An arginine on one of the target's helices is met by both chains of the starting antibody: the heavy chain offers it backbone hydrogen bonds, and the light chain a salt bridge. The target is a TetR-like C-terminal domain-containing protein from Catenulispora, and the binder is an Fv.

Target sequence: TIPDPFTALVAELTDFQRGVSRPGRLSLVGTMLQENTDPQVQQRYQARVIHPRRHRITAILQAAQALGQIDHDADLTLAVPMCTGTWYGRALAGDPIPTDWPTRTATLVWRALGGEAREAQS

Starting design: VH: EVQLVESGGGLVQPGGSLRLSCVASGFYFYYYDHNWVRQAPGKGLEWLSYIDADEEYTYYADSVKGRFTISRDNAKNSMYLQMNSLRAEDTAVYYCVRKYRDIFSDFDYKNHHSWGQGTLVTVSS VL: DIVMTQSPLSLPVTPGEPASISCRSSQSLLFLGISELDWYLQKPGQSPQLLIYLASNRASGVPDRFSGSGSGTDFTLKISRVEAEDVGVYYCMQSVTHYTFGQGTRLEIK

Structure prediction before any mutation:
Amino acid sequence: TIPDPFTALVAELTDFQRGVSRPGRLSLVGTMLQENTDPQVQQRYQARVIHPRRHRITAILQAAQALGQIDHDADLTLAVPMCTGTWYGRALAGDPIPTDWPTRTATLVWRALGGEAREAQS
Amino acid sequence: EVQLVESGGGLVQPGGSLRLSCVASGFYFYYYDHNWVRQAPGKGLEWLSYIDADEEYTYYADSVKGRFTISRDNAKNSMYLQMNSLRAEDTAVYYCVRKYRDIFSDFDYKNHHSWGQGTLVTVSS
Amino acid sequence: DIVMTQSPLSLPVTPGEPASISCRSSQSLLFLGISELDWYLQKPGQSPQLLIYLASNRASGVPDRFSGSGSGTDFTLKISRVEAEDVGVYYCMQSVTHYTFGQGTRLEIK
Repeated sequence: TIPDPFTALVAELTDFQRGVSRPGRLSLVGTMLQENTDPQVQQRYQARVIHPRRHRITAILQAAQALGQIDHDADLTLAVPMCTGTWYGRALAGDPIPTDWPTRTATLVWRALGGEAREAQS
Repeated sequence: EVQLVESGGGLVQPGGSLRLSCVASGFYFYYYDHNWVRQAPGKGLEWLSYIDADEEYTYYADSVKGRFTISRDNAKNSMYLQMNSLRAEDTAVYYCVRKYRDIFSDFDYKNHHSWGQGTLVTVSS
Repeated sequence: DIVMTQSPLSLPVTPGEPASISCRSSQSLLFLGISELDWYLQKPGQSPQLLIYLASNRASGVPDRFSGSGSGTDFTLKISRVEAEDVGVYYCMQSVTHYTFGQGTRLEIK
């Protein structure tokens, strides 16, 4: 079990921001969205990049549900992609990504799921 | 600290069965995929089986397919290998291995493949 | 299946001298700029210990005399100055699919 789901989500999003900001990573995301990309390459990208992070975020939000920190019936199907989606939305628009994006995004996700912002433990 | 501890090895006759356990600590077990790997005396390493974090996918080496079954219990931080129809050539030290899965994650060395100490299975009359 | 071939299989070395171990895969291990090739050392009586991950990254606590290089199909582990504690069997492993291991290289002190 995850004893502090909010802090765990901030850590996941912090790691996501660092990883996707490395040179070439955003261009790779764009390539994987193209319809003509080799399906075997897309499948490996899903298995080795996308699905592991989504799995961990899902587990974090499920722990938050079990602890009563967000609504028991919260829609995790959409909540999970909401966690990383704002990063991509700002990047696509050419907007700067705030350095506190992980905490601000986790806060918004908690509120959207019926919870209140919690302080990440250091 | 990451720890994987195998147990359940021992002496068994050909045709017999054993169930190996691997108990994990020091990390969030349900985040990770896991494998069984064995090493026969004086021989190299042989991969046997894989199970993903939410039990959607399992894979087996041809040498054990149909005889061995991998499973996990995330609530107990445990993985298992049920070994049936054992043969003399199954004699080996059996290792539980946590798979380094997320190649874009910058979490420190905690995401690399991690090995237990092994448990000895001897199949002999 | 991806076949991993190590050479040499036996490597006697004088202490203080360099050592080099080669590993070749039957298919490219390269994916998205990353080669999924690890190096392990199995000291006598112990389980395998990670030395190098993703071709060139030293694992925590591994001395800087160990280095990995290569990409795609050809990989090399180098020890700049061999010490007595380096004795054991070295394995390369690919993790692109299920794991596949090289045959092992036994490093011994002359």

That arginine is R48. Target residues have no prefix, while H: and L: mark the binder's heavy and light chains, each numbered sequentially rather than by an antibody scheme. Nothing here is measured; all structures and effects on binding are computed. Each variant is compared with the parent, the best design so far, and its mutations carry forward only if it improves on that parent.

What consequence does H:Y28F + H:D102T + L:E36D have for binding?

Prediction: Binding becomes much weaker. In the parent, H:D102 forms a salt bridge with R56, L:E36 forms one with R48, and H:Y28 grazes the target's N-terminus. The variant cannot be placed reliably, but removing one acid and shortening the other may disrupt both bridges.

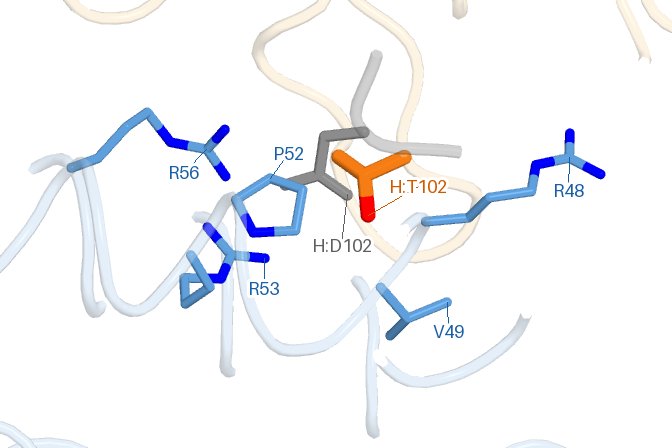
H:D102T is shown near P52, R53 and R56, with the old side chain gray, the new one orange and target residues blue. Each close-up shows one of several predicted models, with close polar atoms joined by dashes; the description keeps to bonds found in a majority of the models.

Would the binder bind better or worse after H:D102S?

Prediction: Worse. The aspartate lies against P52 and pairs with R56. No dependable pose emerges with serine, which suggests that a small neutral hydroxyl cannot replace the charge.

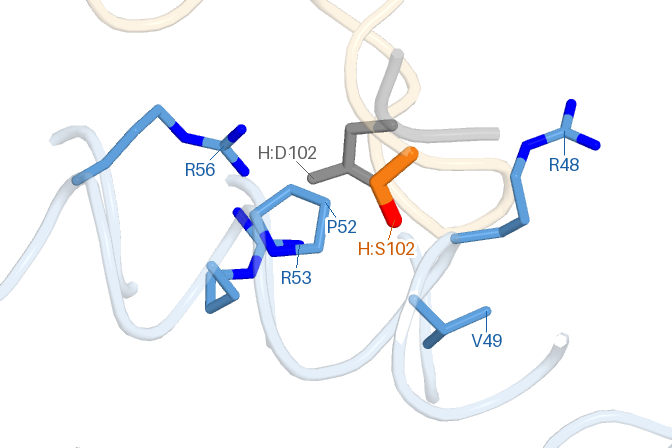
H:D102S is shown near P52, R53 and R56.

Could H:Y30F + H:I103Q + L:F31T boost affinity?

Prediction: No, it likely reduces binding. The parent's H:Y30 hydrogen-bonds to the T1 backbone, H:I103 rests on R48 and V49, and L:F31 covers V41, R44 and Y45. The new arrangement is uncertain; losing the tyrosine hydroxyl or making either nonpolar contact polar could be responsible.

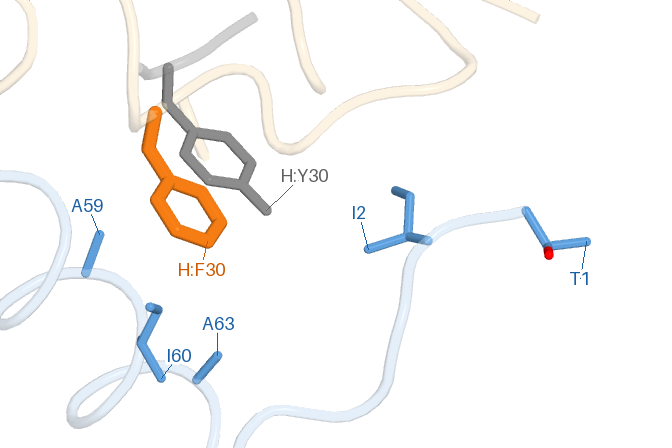
H:Y30F is shown near T1, I2 and A59.

What does H:F104L do to binding?

Prediction: Binding is about unchanged. This CDR-H3 phenylalanine sits against R25, L28 and V49. Leucine keeps R25 and V49 but loses L28, and neighboring H:I103 slips off V49. A smaller hydrophobe seems tolerated, but the parent stays.

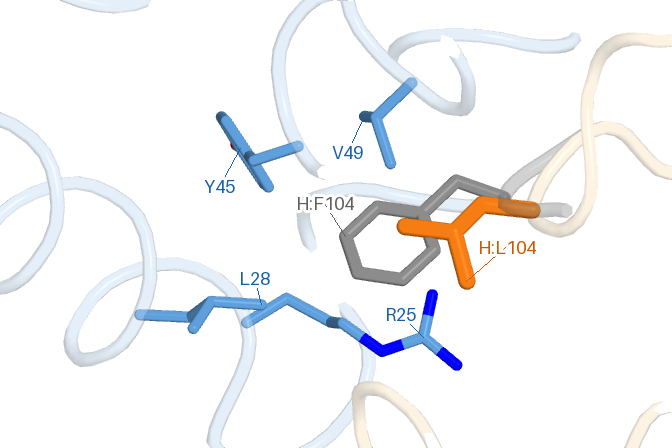
H:F104L is shown among R25, L28, Y45 and V49.

Would binding be better or worse after H:S105I + L:L32F?

Prediction: Much worse. Isoleucine cannot make the serine's hydrogen bond to D15, and phenylalanine may crowd the spot where L:L32 meets L28 and Y45. Without a trustworthy structure, both explanations are tentative.

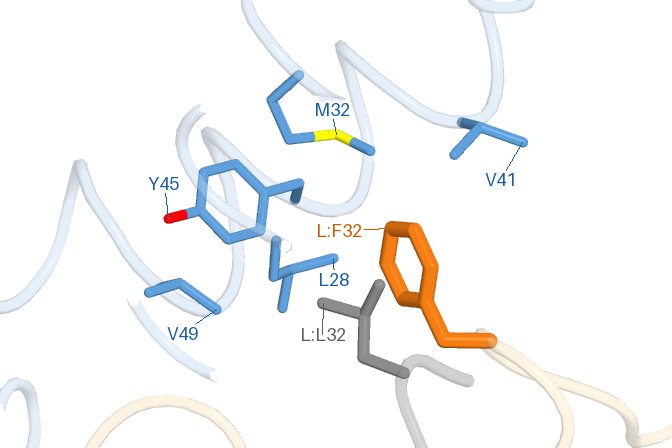
L:L32F is shown near L28, M32 and Y45.

Could L:L32Y + L:E36M strengthen binding?

Prediction: No, it likely reduces binding sharply. Methionine removes the charge that pairs with R48, while tyrosine brings bulk and a hydroxyl to leucine's place beside L28 and Y45. Either could hurt, though the new contacts are unresolved.

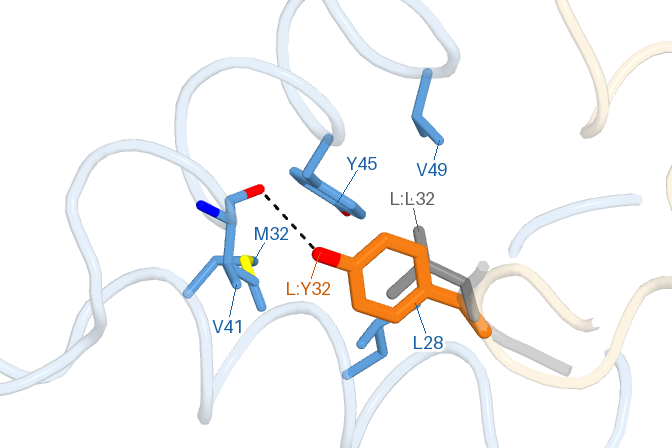
L:L32Y is shown near L28, M32 and Y45.

How does H:Y31R + H:F104L + L:L32N affect binding?

Prediction: Binding becomes much weaker. No clear pose forms. Since H:F104L alone is roughly neutral, suspicion falls on its companions: arginine replaces a ring lying against I2 and positively charged R56, and asparagine makes the contact with L28 and Y45 polar.

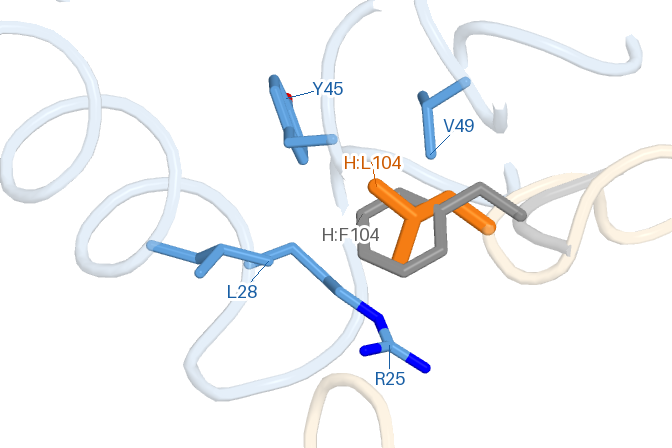
H:F104L is shown with R25, L28, Y45 and V49.

Would the binder fare better or worse with H:Y30S + H:F104W?

Prediction: Better. Tryptophan keeps the contacts with R25, L28 and V49, reaches V29 and Y45, and adds a backbone hydrogen bond with R25. Serine gives up tyrosine's hold on T1, I2 and A59. Fuller coverage of the hydrophobic patch plausibly outweighs that loss, although neither mutation is tested alone. This variant becomes the parent.

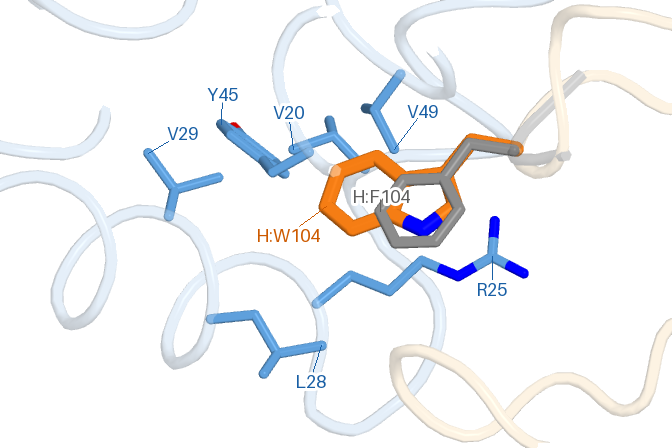
H:F104W is shown among R25, L28, V29, Y45 and V49.

Could H:Y31F raise affinity?

Prediction: Yes, it likely boosts binding. This CDR-H1 ring stays on R56 and A59 and trades H55 for I60, so shedding the hydroxyl may let it settle into more nonpolar surroundings. Elsewhere, H:Y28 gains a hydrogen bond to the P3 backbone and L:E36 loses a salt bridge to R44. The mutation is kept.

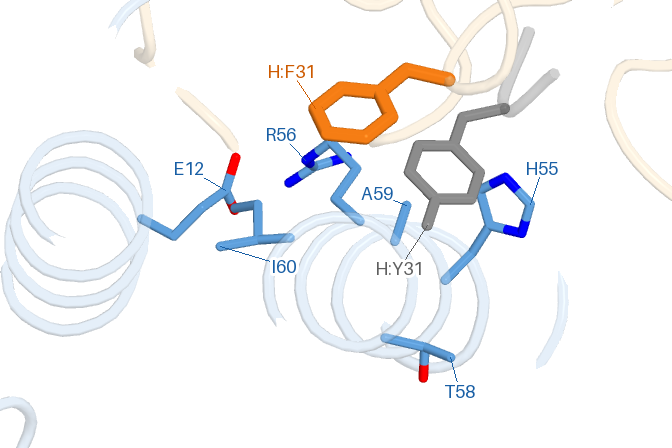
H:Y31F is shown near H55, R56, A59 and I60.

What consequence does H:Y28I + H:W104F + H:D106E have?

Prediction: Binding becomes much weaker. Isoleucine loses tyrosine's contact with A8 and its bond to P3. Phenylalanine gives up V29, Y45 and the hydrogen bond with R25. Glutamate preserves the salt bridge to R22 but brings its negative charge close to D15. All three may contribute.

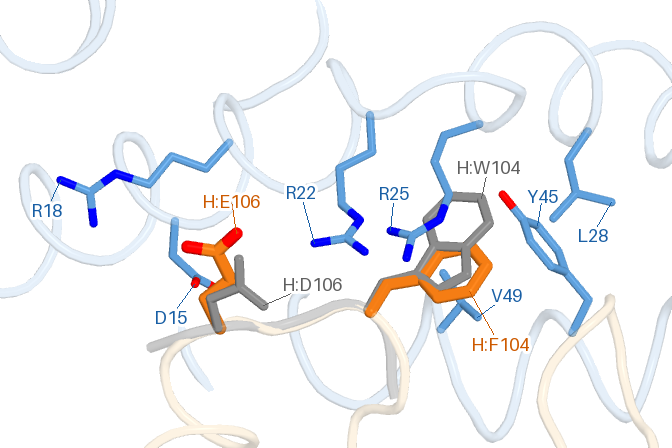
H:W104F + H:D106E is shown with D15, R22, R25, L28 and Y45.

Would binding be better or worse after H:S105I + H:D106L + L:S95R?

Prediction: Much worse. The heavy-chain hydrophobes still touch D15 and R22, but the serine's hydrogen bond and the aspartate's salt bridge are gone. L:R95, like the serine before it, only brushes R48. New contacts elsewhere, including H:W104 with V20, apparently cannot replace the polar pairings.

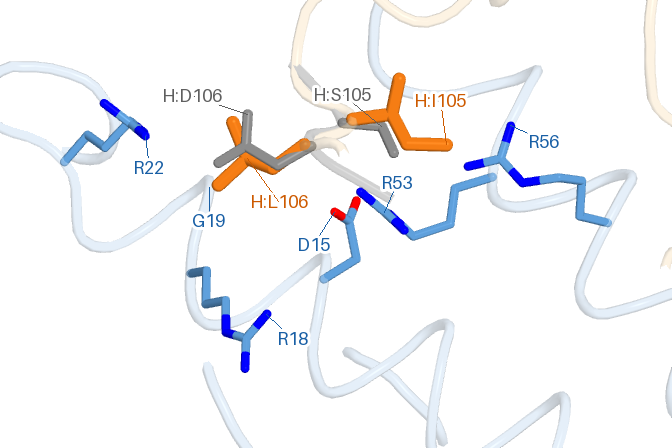
H:S105I + H:D106L is shown near D15, R18 and R22.

Could H:S30H + H:S105R + L:E36S boost binding?

Prediction: No, it likely weakens binding greatly. Histidine adds contact with A59. Arginine exchanges the hydrogen bond to D15 for a salt bridge with E12, but lies near R53 and R56, and H:D102 loses its bridge to R53. L:S36 offers R48 only a hydrogen bond. Repulsion and lost charge pairs probably outweigh the gains.

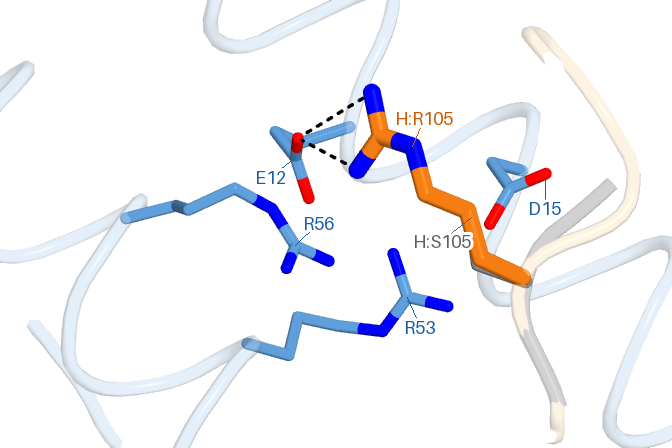
H:S105R is shown among E12, D15, R53 and R56.

What effect does H:F27Y + H:Y28P + L:V96S have on binding?

Prediction: Binding becomes weaker. Proline loses tyrosine's contacts with I2, P3 and A8, H:Y27 lacks phenylalanine's faint touch on I2, and L:S96 loses a backbone hydrogen bond with R48. New salt bridges elsewhere, to R18 and R44, seem not to compensate.

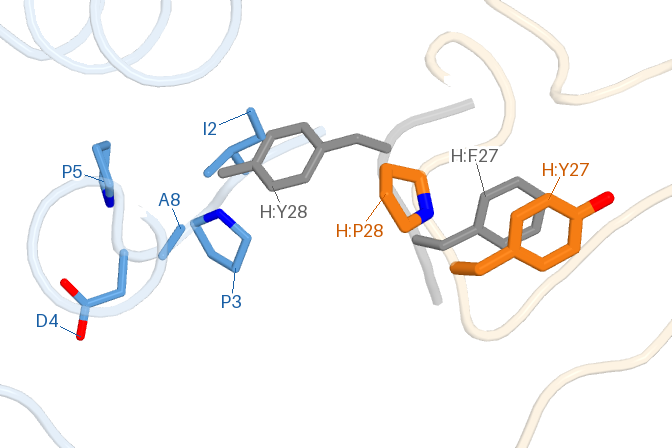
H:F27Y + H:Y28P is shown near I2, P3 and A8.

Would the binder bind better or worse after H:D54A + H:E56D + H:F107R?

Prediction: Better. Arginine leaves phenylalanine's contact with A11, keeps the backbone hydrogen bond with D15 and gains a salt bridge to E12, despite nearby R53 and R56. Alanine drops a hydrogen bond to H51, and neither H:E56 nor H:D56 steadily touches the target. The E12 pairing is a plausible cause, though it is not isolated. All three mutations join the parent.

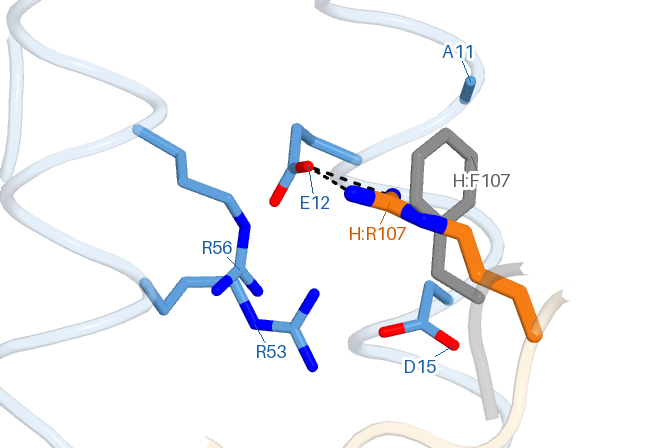
H:F107R is shown near E12, D15, R53 and R56.

Could H:K99R + H:Y100F + L:F31L increase affinity?

Prediction: Yes, it likely boosts binding. Neither heavy-chain position has a lasting contact in the parent; now H:F100 lies against R56, while H:R99 approaches the like-charged R48. L:L31 keeps R44 and exchanges Y45 for R48, as L:L32 regains Y45. Added packing along the arginines may explain the gain, but no single mutation can be credited. All three are kept.

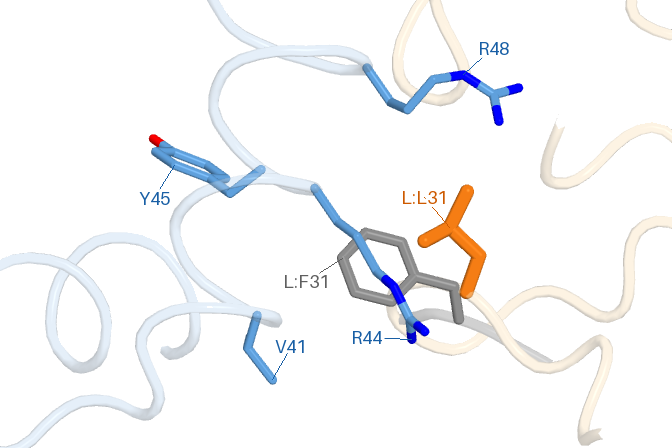
L:F31L is shown near V41, R44, Y45 and R48.

The best design is therefore H:Y30S + H:Y31F + H:D54A + H:E56D + H:K99R + H:Y100F + H:F104W + H:F107R + L:F31L. It is predicted to bind far better than the start, with a confidently modelled interface.

Final design: VH: EVQLVESGGGLVQPGGSLRLSCVASGFYFSFYDHNWVRQAPGKGLEWLSYIDAAEDYTYYADSVKGRFTISRDNAKNSMYLQMNSLRAEDTAVYYCVRRFRDIWSDRDYKNHHSWGQGTLVTVSS VL: DIVMTQSPLSLPVTPGEPASISCRSSQSLLLLGISELDWYLQKPGQSPQLLIYLASNRASGVPDRFSGSGSGTDFTLKISRVEAEDVGVYYCMQSVTHYTFGQGTRLEIK

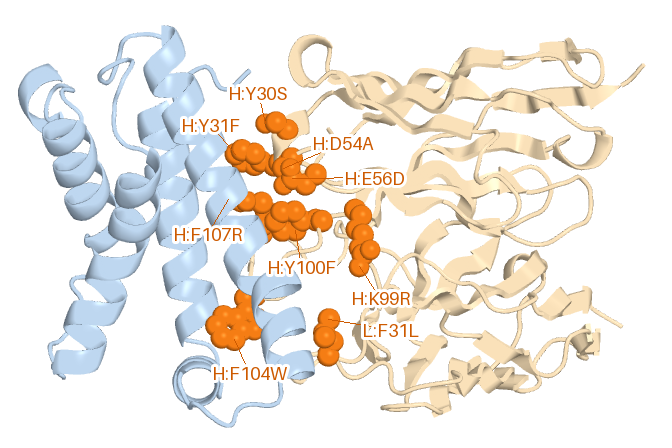
The whole complex is shown with the target pale blue, the binder pale orange and the changed side chains as orange spheres.

The predictions favor a binder whose CDR-H3 carries most of the interface. They prefer a large hydrophobe, H:W104, against L28, V29, Y45 and V49, flanked by matched polar groups: acidic H:D102 for R56, small H:S105 for D15 and short, acidic H:D106 for R22. An arginine reaching E12 accompanies a gain as H:R107 but a loss as H:R105, so its placement seems to matter.

Around that core, they favor nonpolar H:F31 by R56 and I60, aromatic H:Y28 by I2, and L:L32 on L28 and Y45, with R48 held by L:E36 and the CDR-H3 backbone. They disfavor neutralizing the acids that face target arginines, enlarging H:S105, or making L:L32 bulky or polar. The preferences for H:D102 and H:F31 rest on single mutations; the others are inferred from combined changes.